Target, a DUF6894 family protein from an unclassified Bradyrhizobium: MPRFHFDYHEAERVTGDEFGQEMHSVVAAHRMAMIALGEAVRDFTFAARPGTIAIVVRNDGGVLLTVSATVEQTEGETWTKEAAECRGL

Starting design, a 90-residue minibinder: QIHYFEIFIDEDGTPDVTGELEIDGNSASLSLELSNGKELDFELDLDDRKSFRDIREELYDAYSDDPELAFLIFLAIIRKIRKARRAAAQ

Predicted starting complex, target first:
């Protein structure tokens, strides 16, 4: 079975997958990457910060695909006013 | 410093793993409580590949009927260790 590696990219930081995992196909590797991405996005709920996380799937020949998610926050006038009033509490 | 974390892989809203991580320089203590009731404890050298291989092997053993879950948990744990180590270095 082919071996795939799943590297996390967050801003300029990379968490490499040294060992990898054998899987039957690129389709299986894509599914696993999407599940891992979902876990990482849920983890953003504890940080409550906008940003991008990506998982790069590679094999011996190089990068096969990248899956990513971006959390964006658009603030309205009311939110900005109330957040400033809660600062220092 | 002790870092508490939860890992959610399944869509049922409950954690697959609850963990504690304490980093002291290049050393760490990691405690995991798995959804199947098993508990795993590790003393790690974060500069030693063997420490990460040991985590991987124990997870595959604990989830022998679901190696994909074991692998996804392993990826999440490595990410949490690396993030906590970077935070401790600052």
């Amino acid at each position: 079975m082919p071996r795939f590696h799943f590297d996390y990219h967050e801003a300029e930081r990379v968490t490499g997958d040294e060992f990898g995992q054998e899987m039957h196909s690129v389709v299986a590797a894509h599914r696993m990457a999407m599940i891992a991405l979902g876990e990482a996005v849920r983890d953003f709920t504890f940080a409550a910060r906008p940003g991008t996380i990506a998982i790069v799937v590679r094999n011996d020949g190089g990068v096969l695909l990248t899956v990513s998610a971006t959390v964006e926050q658009t603030e309205g006038e009311t939110w900005t006013k109330e957040a400033a009033e809660c600062r220092g509490l | 410093q002790i870092h508490y974390f939860e890992i959610f892989i399944d869509e049922d809203g409950t954690p697959d793993v609850t963990g504690e991580l304490e980093i002291d320089g290049n050393s760490a203590s990691l405690s995991l409580e798995l959804s199947n009731g098993k508990e795993l404890d590790f003393e790690l050298d974060l500069d030693d590949r063997k420490s990460f291989r040991d985590i991987r092997e124990e997870l595959y053993d604990a989830y022998s009927d679901d190696p994909e879950l074991a692998f996804l948990i392993f990826l999440a744990i490595i990410r949490k260790i690396r993030k906590a180590r970077r935070a401790a270095a600052q």

The site on the target spanned a strand surface (F6, Y8, E10, R13 to T15), a loop region (G16 to Q21, M23) and a helical face running from R31 and M32 to E39 and D43. The binder met it mainly with two helices. All structures and binding effects here are model predictions, and none is an experimental finding.

The first mutant changed E to L at position 6, R to L at 49, E to R at 68 and R to T at 82. Binder R49 and E68 had formed salt bridges with target E18 and R31, R82 had rested on target T15, and E6 had no lasting contact. On this prediction, the edits would make binding about the same, and the starting design stayed. Both bridges vanished, but L49 lay against target E18 and F19, and binder R86 gained a hydrogen bond to target V14's backbone. The bridges may have been dispensable, or their loss offset.

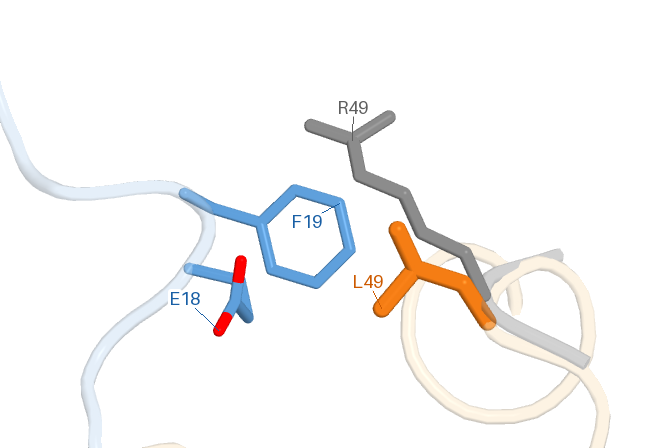
R to L at position 49 beside target E18 and F19, with the old side chain gray, the new one orange and target residues blue. Here and below, any dashes link polar atoms that lie close in one sampled model; some don't hold up in repeat predictions, and the text doesn't count them.

Next came I to H at position 9, F to Y at 74, A to N at 76 and R to Y at 82. Binder I9 and A76 had lain against target E39, F74 against F19 and R82 against T15. The edits lowered predicted affinity sharply. H9 and N76 hydrogen-bonded to target E39, but binder I7 lost it and Y74 only grazed target F19. Polar groups may have been a poor substitute for nonpolar packing around that glutamate.

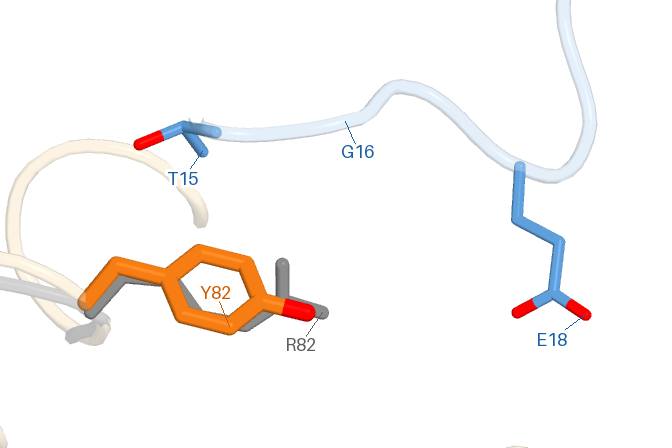
R to Y at position 82, with target T15, G16 and E18.

E to Q at position 68 was paired with L to G at 72. Binder E68 had bridged to target R31, and L72 had covered target M32, I35 and A36. Following these edits, the modelled binder held about as strongly as before, and neither was kept. Both new residues made only glancing contact, while binder R79 reached target E10. The contacts did not explain why so much loss was tolerated.

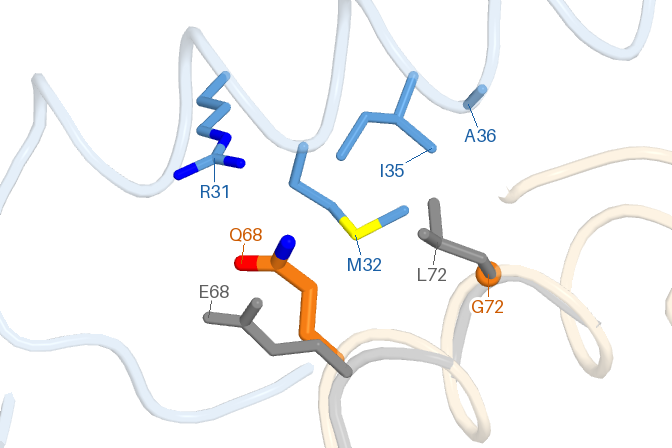
E to Q at position 68 and L to G at 72, with target R31, M32, I35 and A36.

Another mutant combined F to Y at position 74, R to Q at 79, K to Y at 83 and R to Y at 86. In that order, the old residues had met target F19, Y8, D43 (faintly) and R13. The prediction was for weaker binding. Q79 hydrogen-bonded to target T15 and both Y83 and Y86 leaned on target R13, but Y74 hardly reached target F19. Removing positive charge near the acidic patch may have outweighed the new contacts.

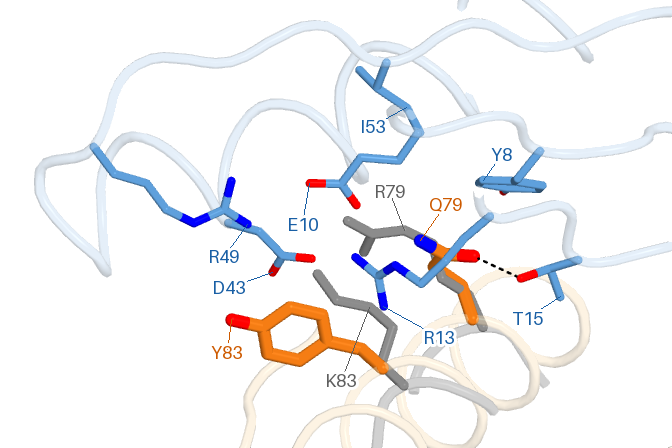
R to Q at position 79 and K to Y at 83, with target Y8, E10, R13, T15 and D43.

F to L at position 52 came with L to F at 72. Binder F52 had touched target F19, and L72 the target helix at M32, I35 and A36. This pair reduced computed affinity. L52 scarcely met target F19, F72 extended to target E39, and binder R56 lost its hydrogen bonds to target G20 and Q21. The larger ring at 72 may have shifted the binder.

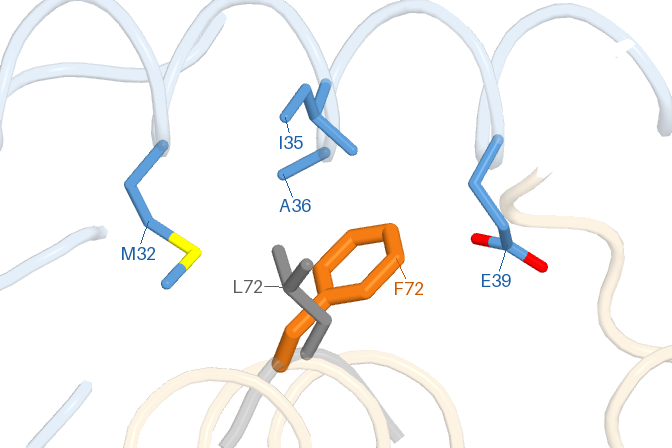
L to F at position 72, with target M32, I35, A36 and E39.

R to D at position 56 was tried with L to Y at 75. Binder R56 had engaged target F19, G20 and Q21, close to the like-charged R3, and L75 had sat on target F6 and D17. With these edits, the binder was expected to bind more weakly. Y75 hydrogen-bonded to the target backbone at F6 and Y8 but left D17, and D56 held nothing steadily. Lost grip on the target loop was a plausible cause.

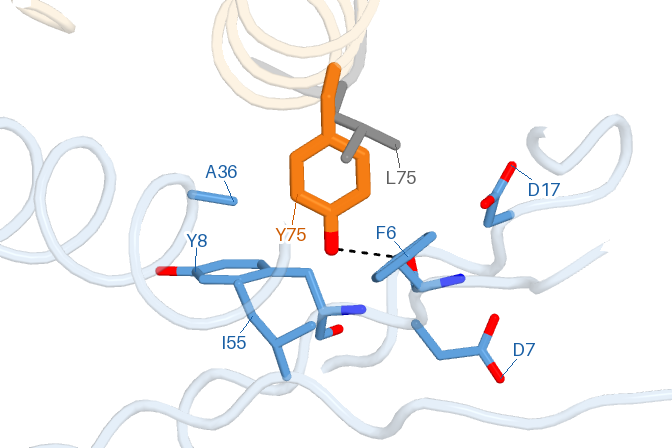
L to Y at position 75, with target F6, Y8, D17, A36 and I55.

The next edits were I to F at position 7 and K to D at 80. Binder I7 had rested on target E39, and K80 had bridged to target E39 and D43. On this prediction, they would make binding much weaker. F7 kept its contact, but D80 put a negative charge beside target D43, probably turning attraction into repulsion.

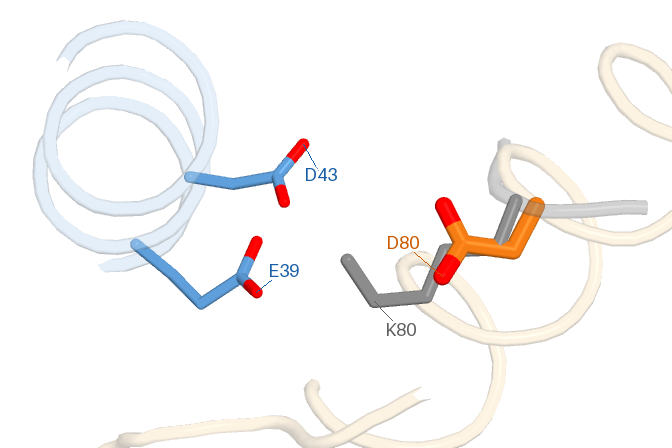
K to D at position 80, with target E39 and D43.

R to E at position 79 accompanied R to L at 86. Binder R79 had lain along target Y8, and R86 along the like-charged target R13. Predicted affinity fell steeply. Both contacts survived and E79 hydrogen-bonded to target T15, but it also sat near target E10. Again, an acid facing an acid seemed the likely cost.

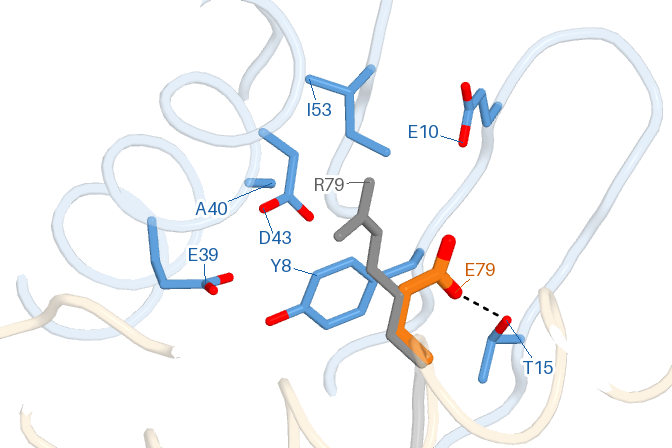
R to E at position 79, with target Y8, E10, T15, E39 and D43.

F to M at position 71 was combined with K to H at 80. Binder F71 had nestled among target F6, Q21, M23 and M32, while K80 had paired with target E39 and D43. Afterward, the modelled binder bound more weakly. M71 kept only the target methionines, and H80 barely reached the acids. Histidine, shorter and mostly neutral, probably could not stand in for lysine.

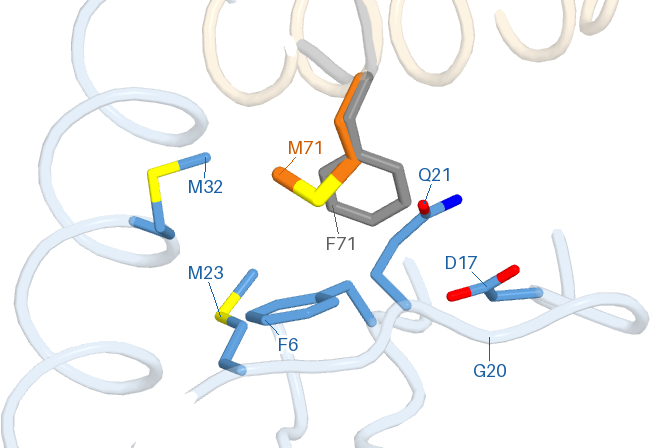
F to M at position 71, with target F6, Q21, M23 and M32.

D to A at position 10 came with R to W at 86. Binder D10 had no stable partner, and R86 had lain against target R13. The model indicated stronger binding, and this became the best design so far. A10 stayed out of contact, while W86 covered target R13 and V14. Replacing a repelling charge with a broad ring probably helped, though losing the acid at 10 may also have counted.

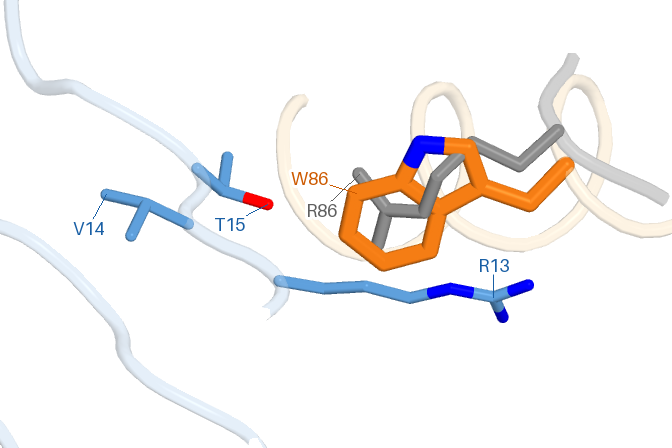
R to W at position 86, with target R13, V14 and T15.

On that background came F to H at position 71 and K to R at 80. Binder F71 had touched target F6, G20, Q21 and M23, and K80 had bridged to target E39 and D43. These edits raised predicted affinity, and both were carried forward. H71 hydrogen-bonded to target D17 while fitting against G20, Q21 and M32. R80 kept the bridges and added packing on target D43. A polar ring may have suited the loop, and arginine's broad charged group the acids.

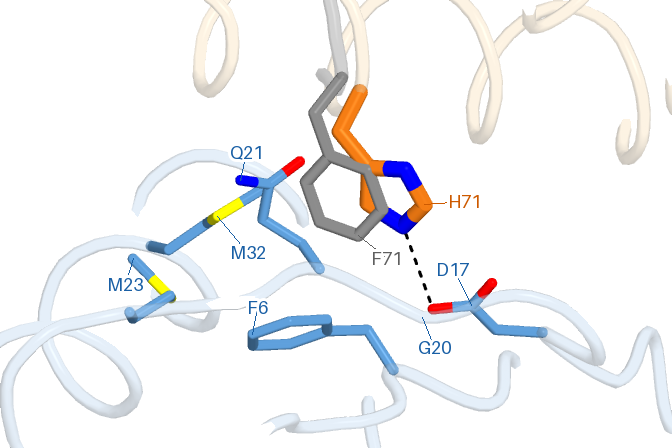
F to H at position 71, with target F6, D17, G20, Q21, M23 and M32.

S to A at position 27 was paired with R to K at 82. Binder S27 had no lasting contact, and R82 had rested on target T15. Following the edits, computed binding was about as strong as before, and the best design so far stood. A27 remained uninvolved and K82 still met target T15, as suited a conservative swap.

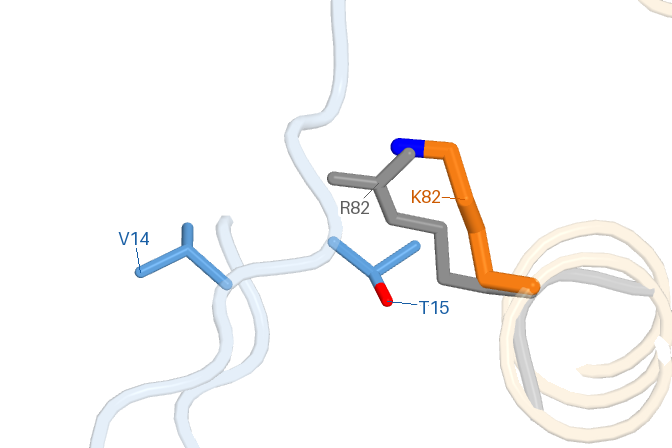
R to K at position 82, with target V14 and T15.

Then came H to K at position 71 and R to S at 82. Binder H71 had hydrogen-bonded to target D17, and R82 had touched target T15. On this prediction, the pair would weaken binding. K71 bonded to the backbone of target E22 instead of D17. S82 hydrogen-bonded to target T15, but binder I78 lost that residue. The flexible lysine may have fitted the loop less well than the ring.

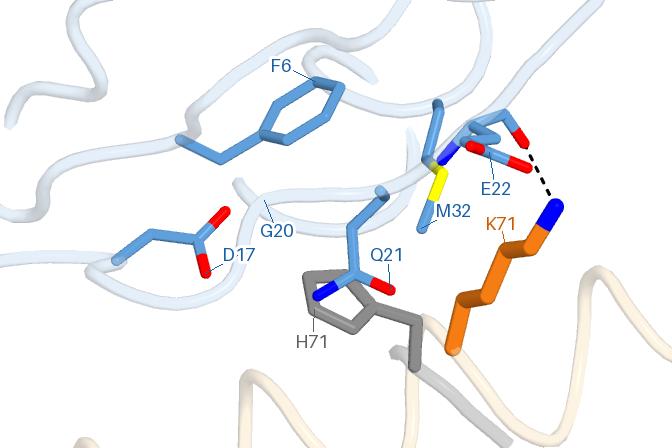
H to K at position 71, with target D17, G20, Q21, E22 and M32.

R to L at position 56 accompanied H to N at 71. Binder R56 had met target F19 and the G20 backbone, and H71 target D17, G20, Q21 and M32. The edits cut modelled affinity severely. L56 kept only target F19, and N71 hydrogen-bonded to target Q21, which binder Y60 lost. Neither N71 nor binder L75 held target D17, suggesting a poorer fit along the loop.

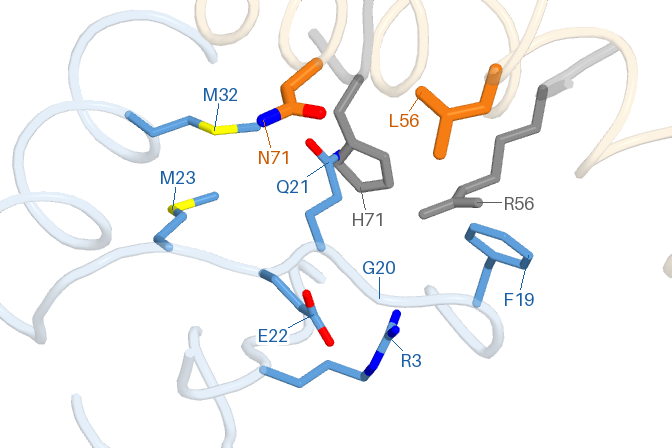
H to N at position 71 and R to L at 56, with target F19, G20, Q21 and M32.

L to Y at position 72 was tried with R to Q at 79. Binder L72 had covered target M32, I35 and A36, and R79 had by now been bridging to target E39 while touching Y8 and A40. The resulting binder was predicted to bind far more weakly. Q79 retained only target Y8, and Y72 traded target M32 for E39. Lost charge and extra bulk could both have contributed.

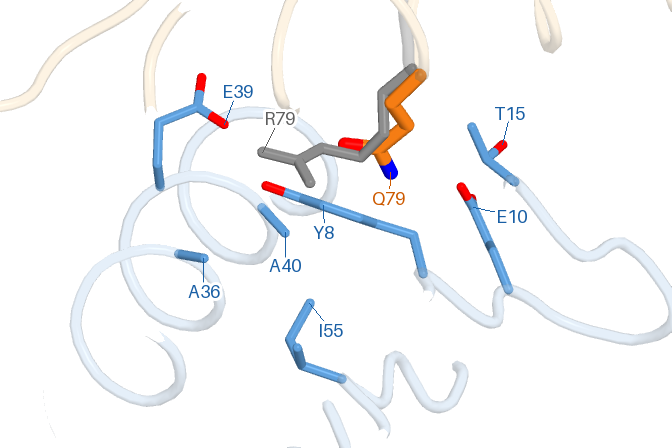
R to Q at position 79, with target Y8, E39 and A40.

Another mutant changed E to P at position 11, R to H at 56, P to R at 67 and F to Y at 74. Binder R56 and F74 had flanked target F19, with R56 near target R3. P67 had brushed target Q21, and E11 had no steady partner. The prediction was for stronger binding, making this the best design so far. H56 and Y74 both lay against target F19, while positions 11 and 67 gained no contacts. Relief of repulsion from target R3 may have helped, but cannot have been sufficient, since D and L at 56 had also removed it.

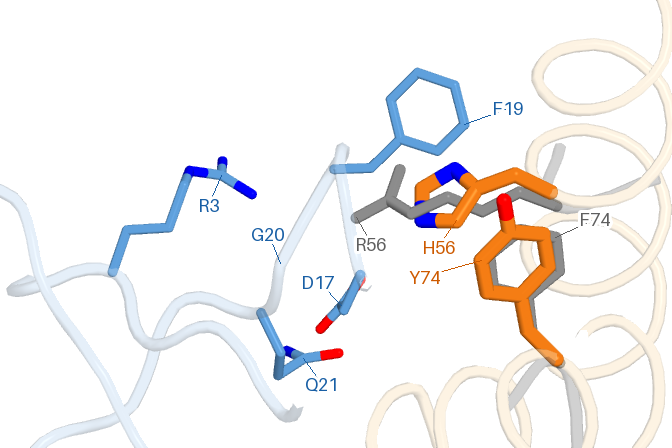
R to H at position 56 and F to Y at 74, with target R3, D17, F19, G20 and Q21.

R to H at position 67 came with L to Y at 75. Binder R67 had grazed target Q21, and L75 had sat on target F6 and D17. This pair lowered expected affinity. H67 was just as peripheral, while Y75 again bonded to the target backbone at F6 and Y8 and left D17. Burying the larger, polar side chain probably cost more than those bonds repaid.

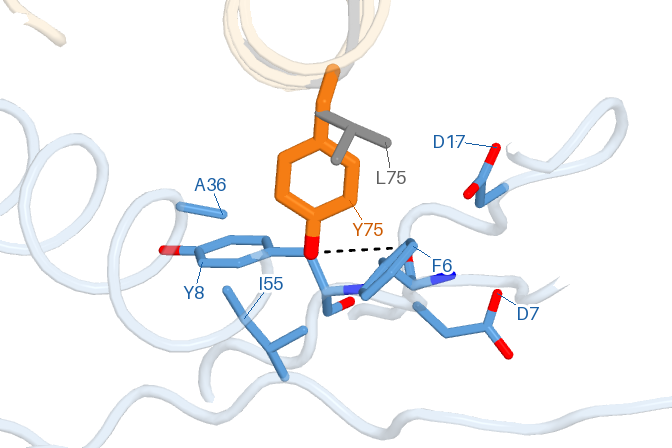
L to Y at position 75, with target F6, Y8, D17, A36 and I55.

H to F at position 56 was combined with R to P at 67, R to P at 79 and R to Q at 82. Binder H56 had touched target F19, R79 had bridged to target E39 and D43, and R67 and R82 had made only faint contact. Following these edits, the modelled binder bound more weakly. F56 kept target F19, P67 formed a backbone hydrogen bond to target Q21, and Q82 met target T15. P79 lost the bridges and may also have strained its helix.

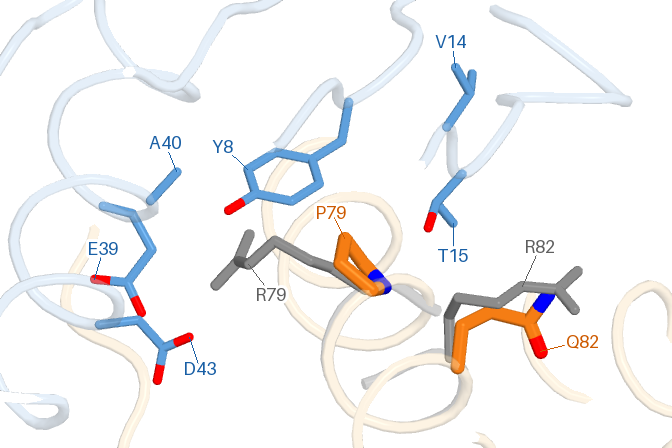
R to P at position 79 and R to Q at 82, with target Y8, V14, T15, E39 and D43.

The best design overall carried A10, P11, H56, R67, H71, Y74, R80 and W86. It was predicted to bind far more strongly than the start, with a confidently modelled interface.

Final design: QIHYFEIFIAPDGTPDVTGELEIDGNSASLSLELSNGKELDFELDLDDRKSFRDIHEELYDAYSDDRELAHLIYLAIIRRIRKARWAAAQ

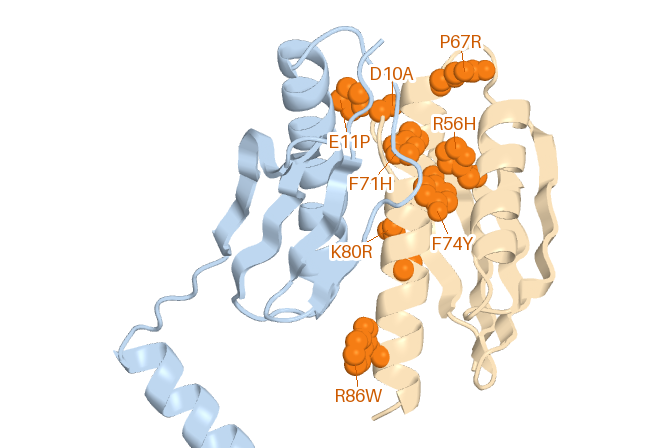
The final complex, with the target pale blue, the binder pale orange and side chains that differ from the start as orange spheres.

The predictions favored positive charge facing target E10, E39 and D43, supplied by binder R79, R80 and K83. Every mutant with an acidic or neutral residue at 79 or 80 fared worse. They also favored nonpolar residues at binder 7, 9 and 76 around target E39, leucine at 75 against target F6 and D17, and tryptophan at 86 over target R13. Along the target loop, the preferred set was binder H71 bonding to D17, Y60 bonding to Q21, and H56 and Y74 against F19, although Y74 had also appeared in weaker mutants.

The predictions argued against aromatic bulk at binder 72 or 75, and against trading packing or charge for extra hydrogen bonds. Binder positions 49 and 68 looked more forgiving. Because edits always came in groups, each single-position preference remained an inference.